Designing a minibinder against 3-deoxy-D-manno-octulosonic acid kinase

The target was 3-deoxy-D-manno-octulosonic acid kinase from Gammaproteobacteria.

Target sequence: MRHYYRGGLWGKFNRDRYRLGALAQTRSFAEFRLLHQLHAAGLAVPKPIAARVTIGRLGICYQADILLEKLQDGEDLCGYLVRNNLNGTEWQRIGGLIRQMHDLQVCHTDLNAHNIFVQEKGEKQYWLLDFDKCGLQPGEHWKSNNLERLHRSFLKEVGRMGIHFTEADWQQLKSGYQG

Starting binder: MSKKKKGITKIEIIVLSEVPKNAKEAKEFLLKDFGDRAAQSAKLVKEEKESDEITRFTFETEN

Nobody measured binding here; every structure and outcome was a computed prediction.

1. The first round tried Ile13Trp in the binder's first strand, where isoleucine rested against the target's Ala50. Predicted binding was essentially unchanged, and the starting design remained the current lead. Tryptophan kept that contact and reached the target's Arg52, but the binder's Leu30 lost hold of the same arginine, so gains and losses may have cancelled.

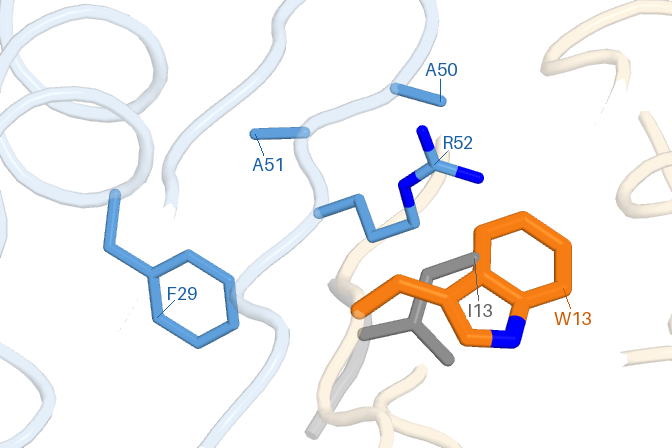
Ile13Trp, with the old side chain in gray, the new one in orange, and target Phe29, Ala50, Ala51 and Arg52 in blue. Throughout, dashed lines are the polar contacts of just the one model drawn; the description keeps to bonds found in a majority of the models.

2. Ile54Lys changed a third-strand residue that lay against Phe32 and His36 on a target helix. The mutation was predicted to diminish binding sharply and was dropped. The binder could no longer be placed reliably, perhaps because a charged side chain suited this aromatic patch poorly.

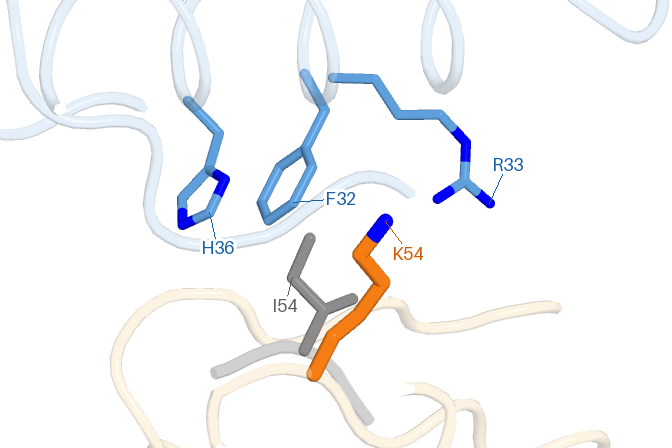
Ile54Lys laid onto the earlier pose, beside target Phe32, Arg33 and His36.

3. Asp36Lys reversed the charge of a binder loop residue that formed a salt bridge with the target's Arg52 and a hydrogen bond to its Thr54. Predicted binding diminished, so aspartate stayed. Lysine found no lasting partner and the binder shifted, plausibly because attraction to the arginine had become repulsion.

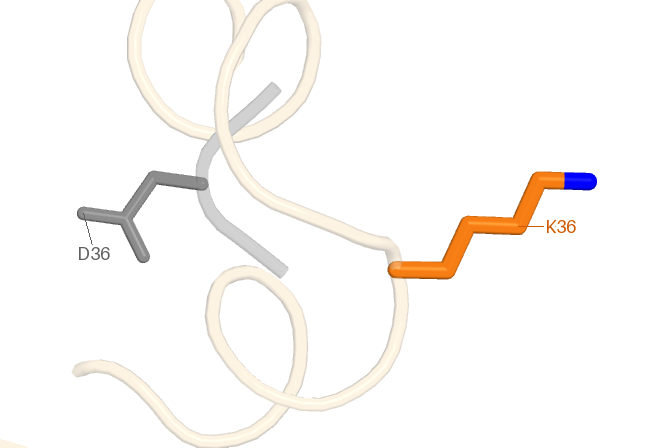
Asp36Lys, with the old binder laid onto the new pose and no target residue near enough to draw.

4. Val19Leu enlarged a loop residue that only grazed the target's Ile49. Predicted binding held level, and the current lead stood. Leucine made no consistent contact, suggesting that extra length had little to offer there.

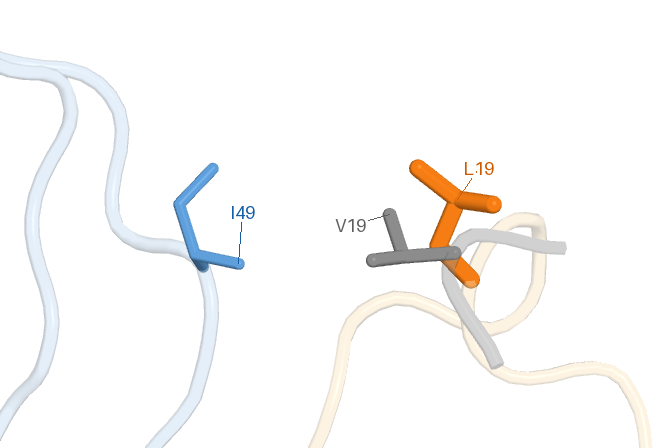
Val19Leu, shown with target Ile49.

5. Ile14Val trimmed a first-strand residue that nestled against the target's Phe29, Phe32 and Ala51 and shared a backbone hydrogen bond with that alanine. This was predicted to boost binding, and the variant became the current lead. Valine preserved those contacts, while the binder's Leu16 and Val19 gained packing against the target's Ile49. Losing a methyl group may have let the strand settle more snugly.

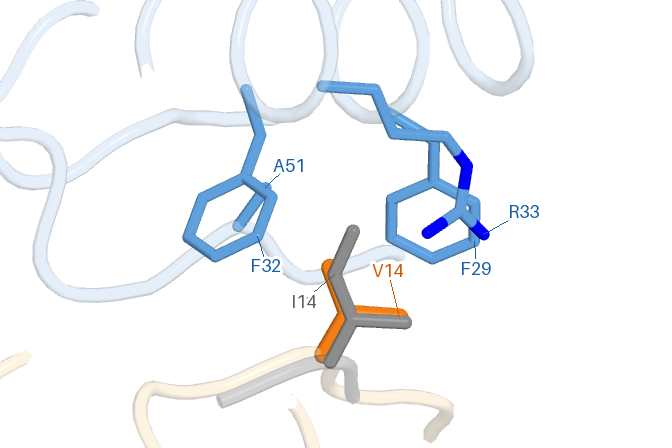
Ile14Val among target Phe29, Phe32, Arg33 and Ala51.

6. Next door, Val15Leu altered a side chain touching the target's Ala50. Binding was predicted to diminish, and valine was retained. Leucine still met Ala50, and the binder's Glu18 gained a salt bridge to target Lys47, but its Val19 came away from target Ile49. Possibly the strand preferred valine's beta-branched shape, which favors an extended backbone.

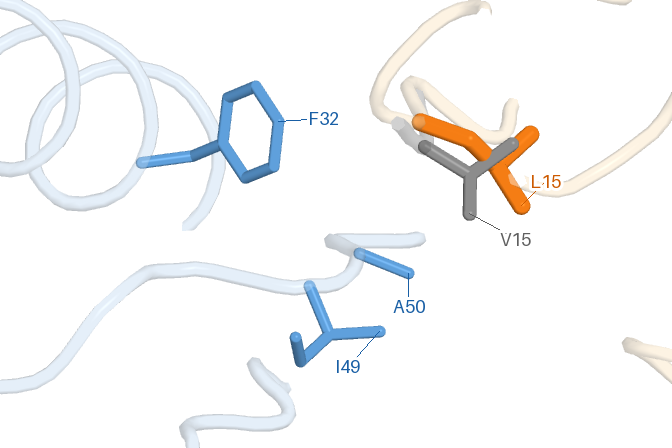
Val15Leu near target Phe32, Ile49 and Ala50.

7. Asp36Glu lengthened the loop residue that engaged the target's Arg52 and Thr54, keeping its charge. It was predicted to diminish binding greatly and was discarded. Glutamate held no stable contact with the target. Together with the lysine result, this suggested that the site needed aspartate's short reach as well as its charge.

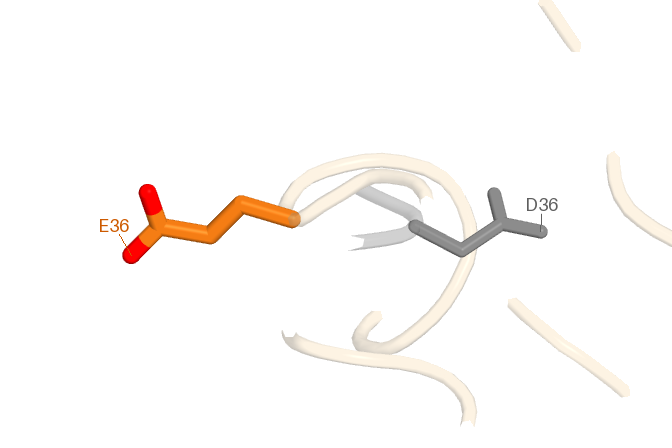
Asp36Glu, with the old binder overlaid on the new pose and no target residue within drawing range.

8. Glu12Phe replaced a first-strand residue that leaned on the target's Phe29 and paired with the backbone of its Val53. Modelled binding diminished, leaving the current lead in place. Phenylalanine lay against target Thr54 instead, and the binder shifted, with its Ile11 replacing Lys10 as backbone partner of target Ile55. The strand seemed to have slipped out of register.

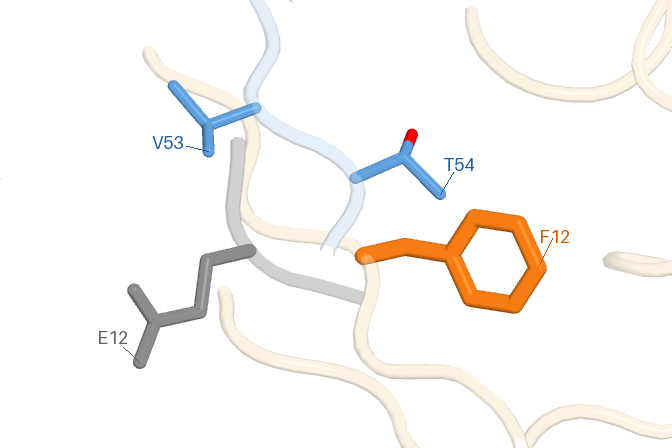
Glu12Phe by target Val53 and Thr54, with the old binder laid onto the new pose.

9. Lys10Asn changed a first-strand residue whose backbone was hydrogen-bonded to the target's Ile55. Predicted binding diminished steeply, so lysine was kept. The backbone bond survived, although the binder's Asp36 lost its hydrogen bond to target Thr54. The contacts did not readily explain so large an effect.

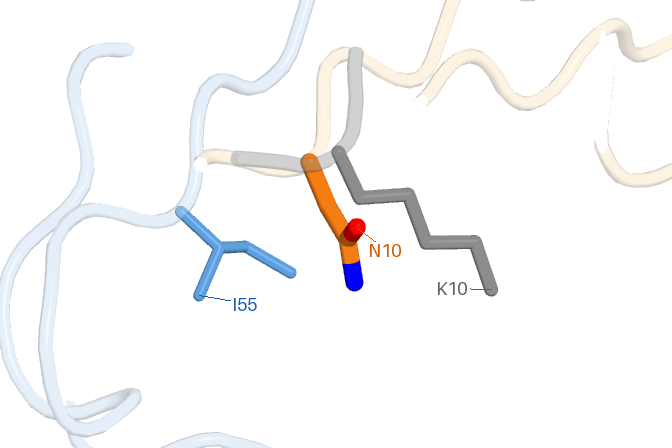
Lys10Asn alongside target Ile55.

10. Ile11Gln put a polar side chain on the same strand, where isoleucine sat against the target's Thr54. The mutation was predicted to diminish binding and was set aside. Glutamine kept that contact and hydrogen-bonded to target Arg52, but the binder's Asp36 lost its packing on Arg52 and its bond to Thr54. The new interaction may have disturbed more valuable ones.

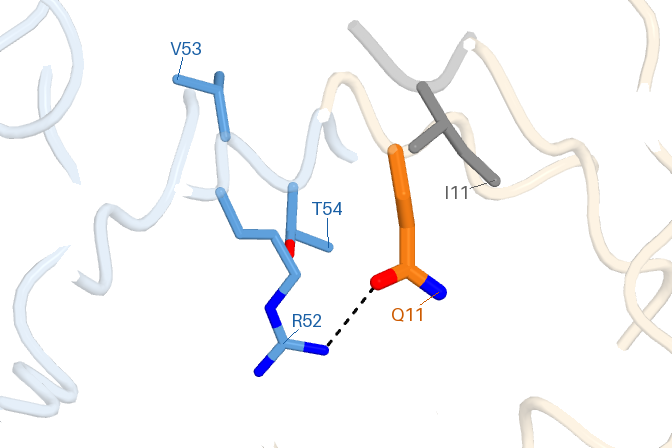
Ile11Gln with target Arg52, Val53 and Thr54.

11. Lys5His fell in the binder's N-terminal loop, where lysine brushed the target's Arg57. Computed binding diminished, and the current lead was unchanged. Histidine reached target Leu58, while the binder's Val15 parted from target Ala50, apparently a poor trade.

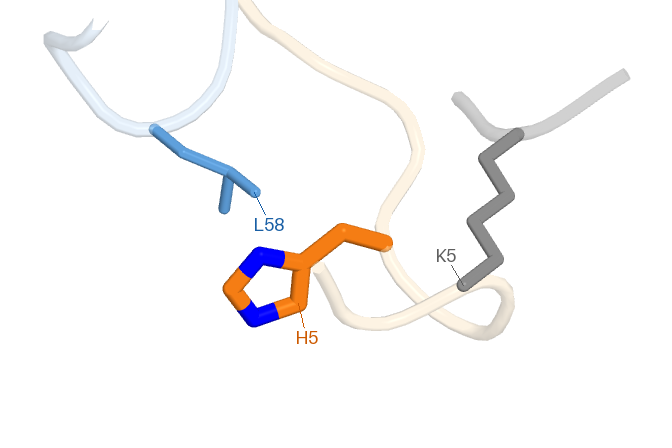
Lys5His near target Leu58, with the old binder overlaid on the new pose.

12. Lys4His made the same substitution one residue earlier, where lysine had no regular partner on the target. It was predicted to boost binding and joined Ile14Val in the current lead. Histidine tucked against the target's Ile55, Arg57 and Gly59 and hydrogen-bonded to the backbone of its Gly56. A ring capable of both packing and hydrogen bonding probably anchored the binder's tail to this target loop.

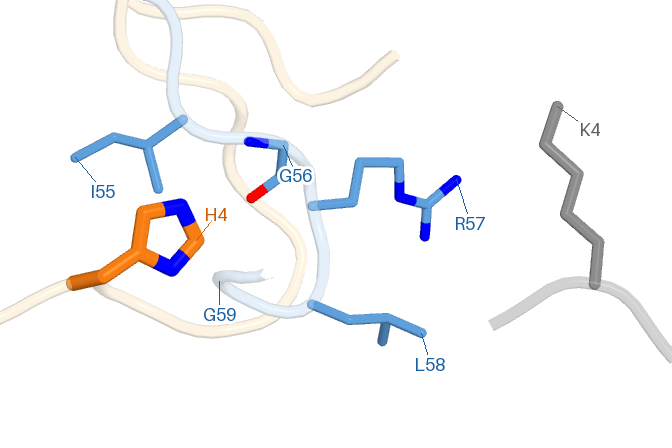
Lys4His with target Ile55 through Gly59, the old binder laid onto the new pose.

13. Lys6Leu replaced another tail lysine, which skimmed the target's Arg57. Binding was predicted to diminish, and the mutation went no further. Leucine met target Leu58, while the binder's Arg56 left target Phe29. As in round 11, reaching Leu58 came with a loss elsewhere that may have outweighed it.

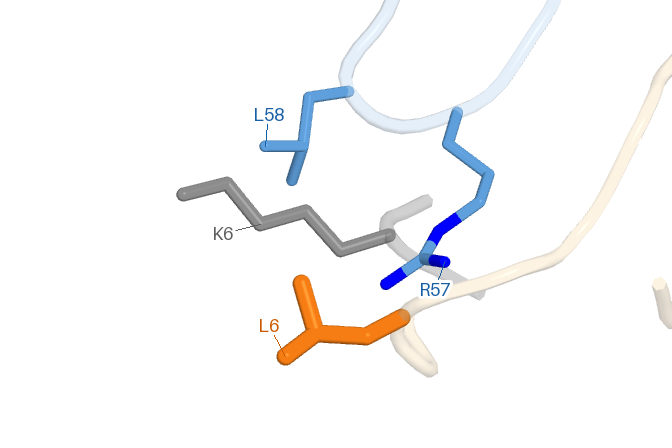
Lys6Leu beside target Arg57 and Leu58, with the old binder overlaid on the new pose.

14. Glu12Gln neutralized the strand glutamate, which in the current lead hydrogen-bonded to the target's Gln25 besides contacting its Phe29 and Val53. This was predicted to diminish binding severely, so glutamate remained. Glutamine kept the Phe29 and Val53 contacts but lost the bond to Gln25. Since phenylalanine had also fared poorly, the carboxylate itself probably mattered.

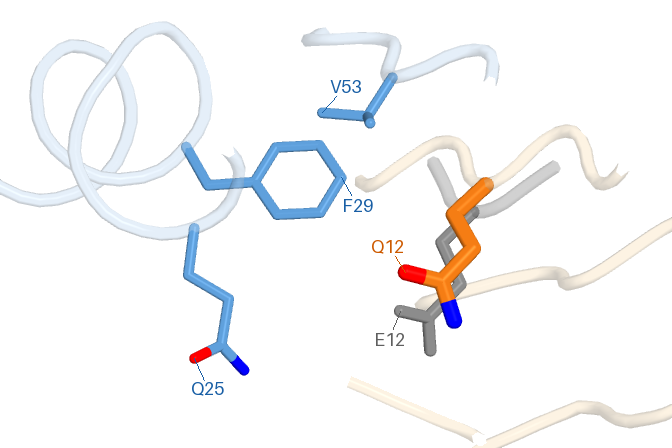
Glu12Gln with target Gln25, Phe29 and Val53.

15. Val15Ile added a methyl group to the strand residue resting on the target's Ala50. Predicted binding was about the same, and the current lead kept valine. Isoleucine maintained the contact, and the binder's helix added packing against target Ile49 and Ala51. Unlike leucine, isoleucine is beta-branched, which may be why it was tolerated.

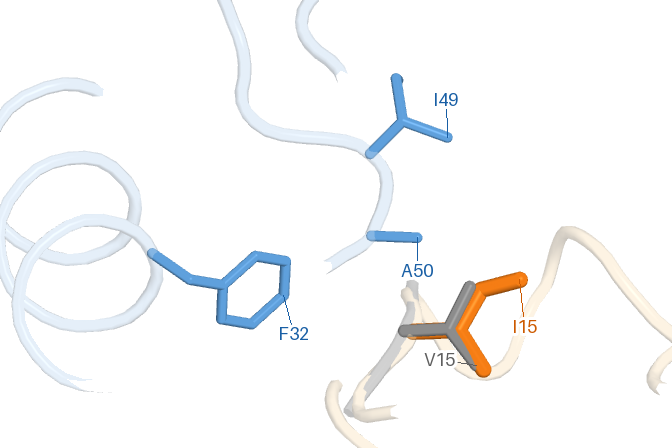
Val15Ile near target Phe32, Ile49 and Ala50.

16. Ile8Lys placed a charge in the N-terminal loop, where isoleucine lightly touched the target's Ile55, Gly56 and Arg57. Modelled binding diminished, and the mutation was not kept. Lysine made equally faint contact, but the binder's Val15, Leu16 and Arg56 lost packing farther away, so the effect may have been indirect.

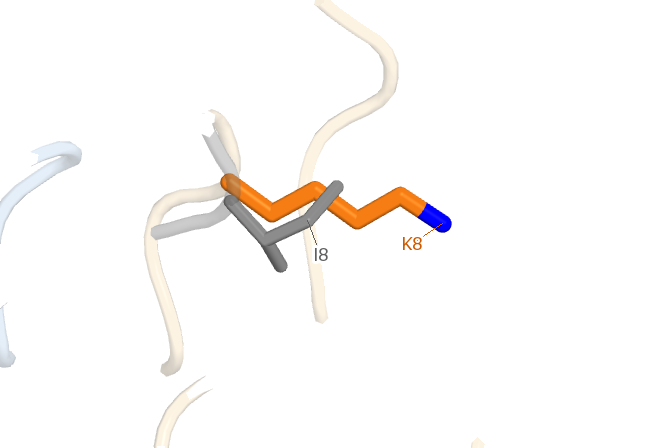
Ile8Lys, with no target residue close enough to draw.

17. Ile11Asp introduced an acid where the first strand now pressed on the target's Arg52 and Thr54. It was predicted to diminish binding drastically and was rejected. Aspartate touched only Thr54, the binder shifted, and its Lys10 and Glu12 lost their backbone bonds to target Ile55 and Val53. As with glutamine, the likely cost was losing a hydrophobic, strand-favoring residue.

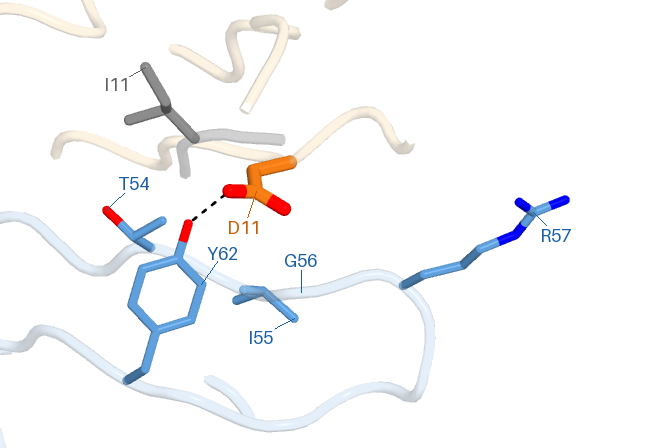
Ile11Asp with target Thr54 through Arg57 and Tyr62, the old binder laid onto the new pose.

The best design came from round 12 and carried Lys4His and Ile14Val. Together they were predicted to boost binding over the start, with a confidently modelled interface.

Final binder: MSKHKKGITKIEIVVLSEVPKNAKEAKEFLLKDFGDRAAQSAKLVKEEKESDEITRFTFETEN

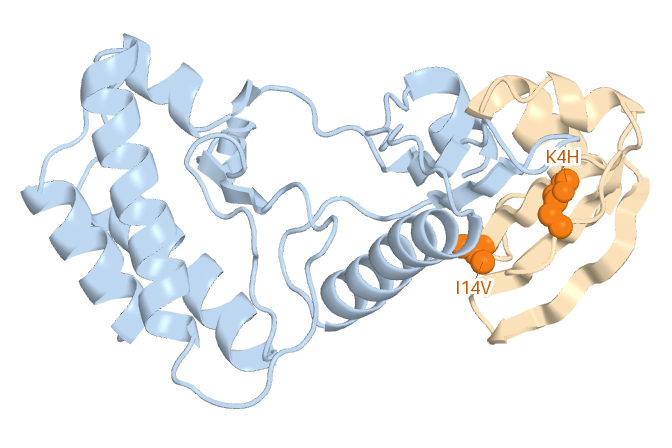
The final complex, with the target in pale blue, the binder in pale orange, and the Lys4His and Ile14Val side chains as orange spheres.

The predictions favored a binder strand whose residues 10, 12, 14 and 16 paired with the backbone of the target's Ile55, Val53, Ala51 and Ile49. Along it they preferred lysine at 10, hydrophobic isoleucine at 11, glutamate at 12 near target Gln25, compact valine at 14 against target Phe29 and Phe32, and a beta-branched residue at 15. Around the strand, they favored histidine at 4 against the target loop, aspartate at 36 for target Arg52 and Thr54, and isoleucine at 54 on target Phe32 and His36. The binder's helix also contributed packing through Phe29, Leu30 and Phe34, which were never varied.

The predictions argued against polar residues at binder position 11, lysine at 8 or 54, and reaching for target Leu58 from 5 or 6, while extra bulk at 13 or 19 brought no clear gain. Even conservative changes to the binder's Glu12 and Asp36, removing a charge or adding a carbon, were predicted to diminish binding sharply.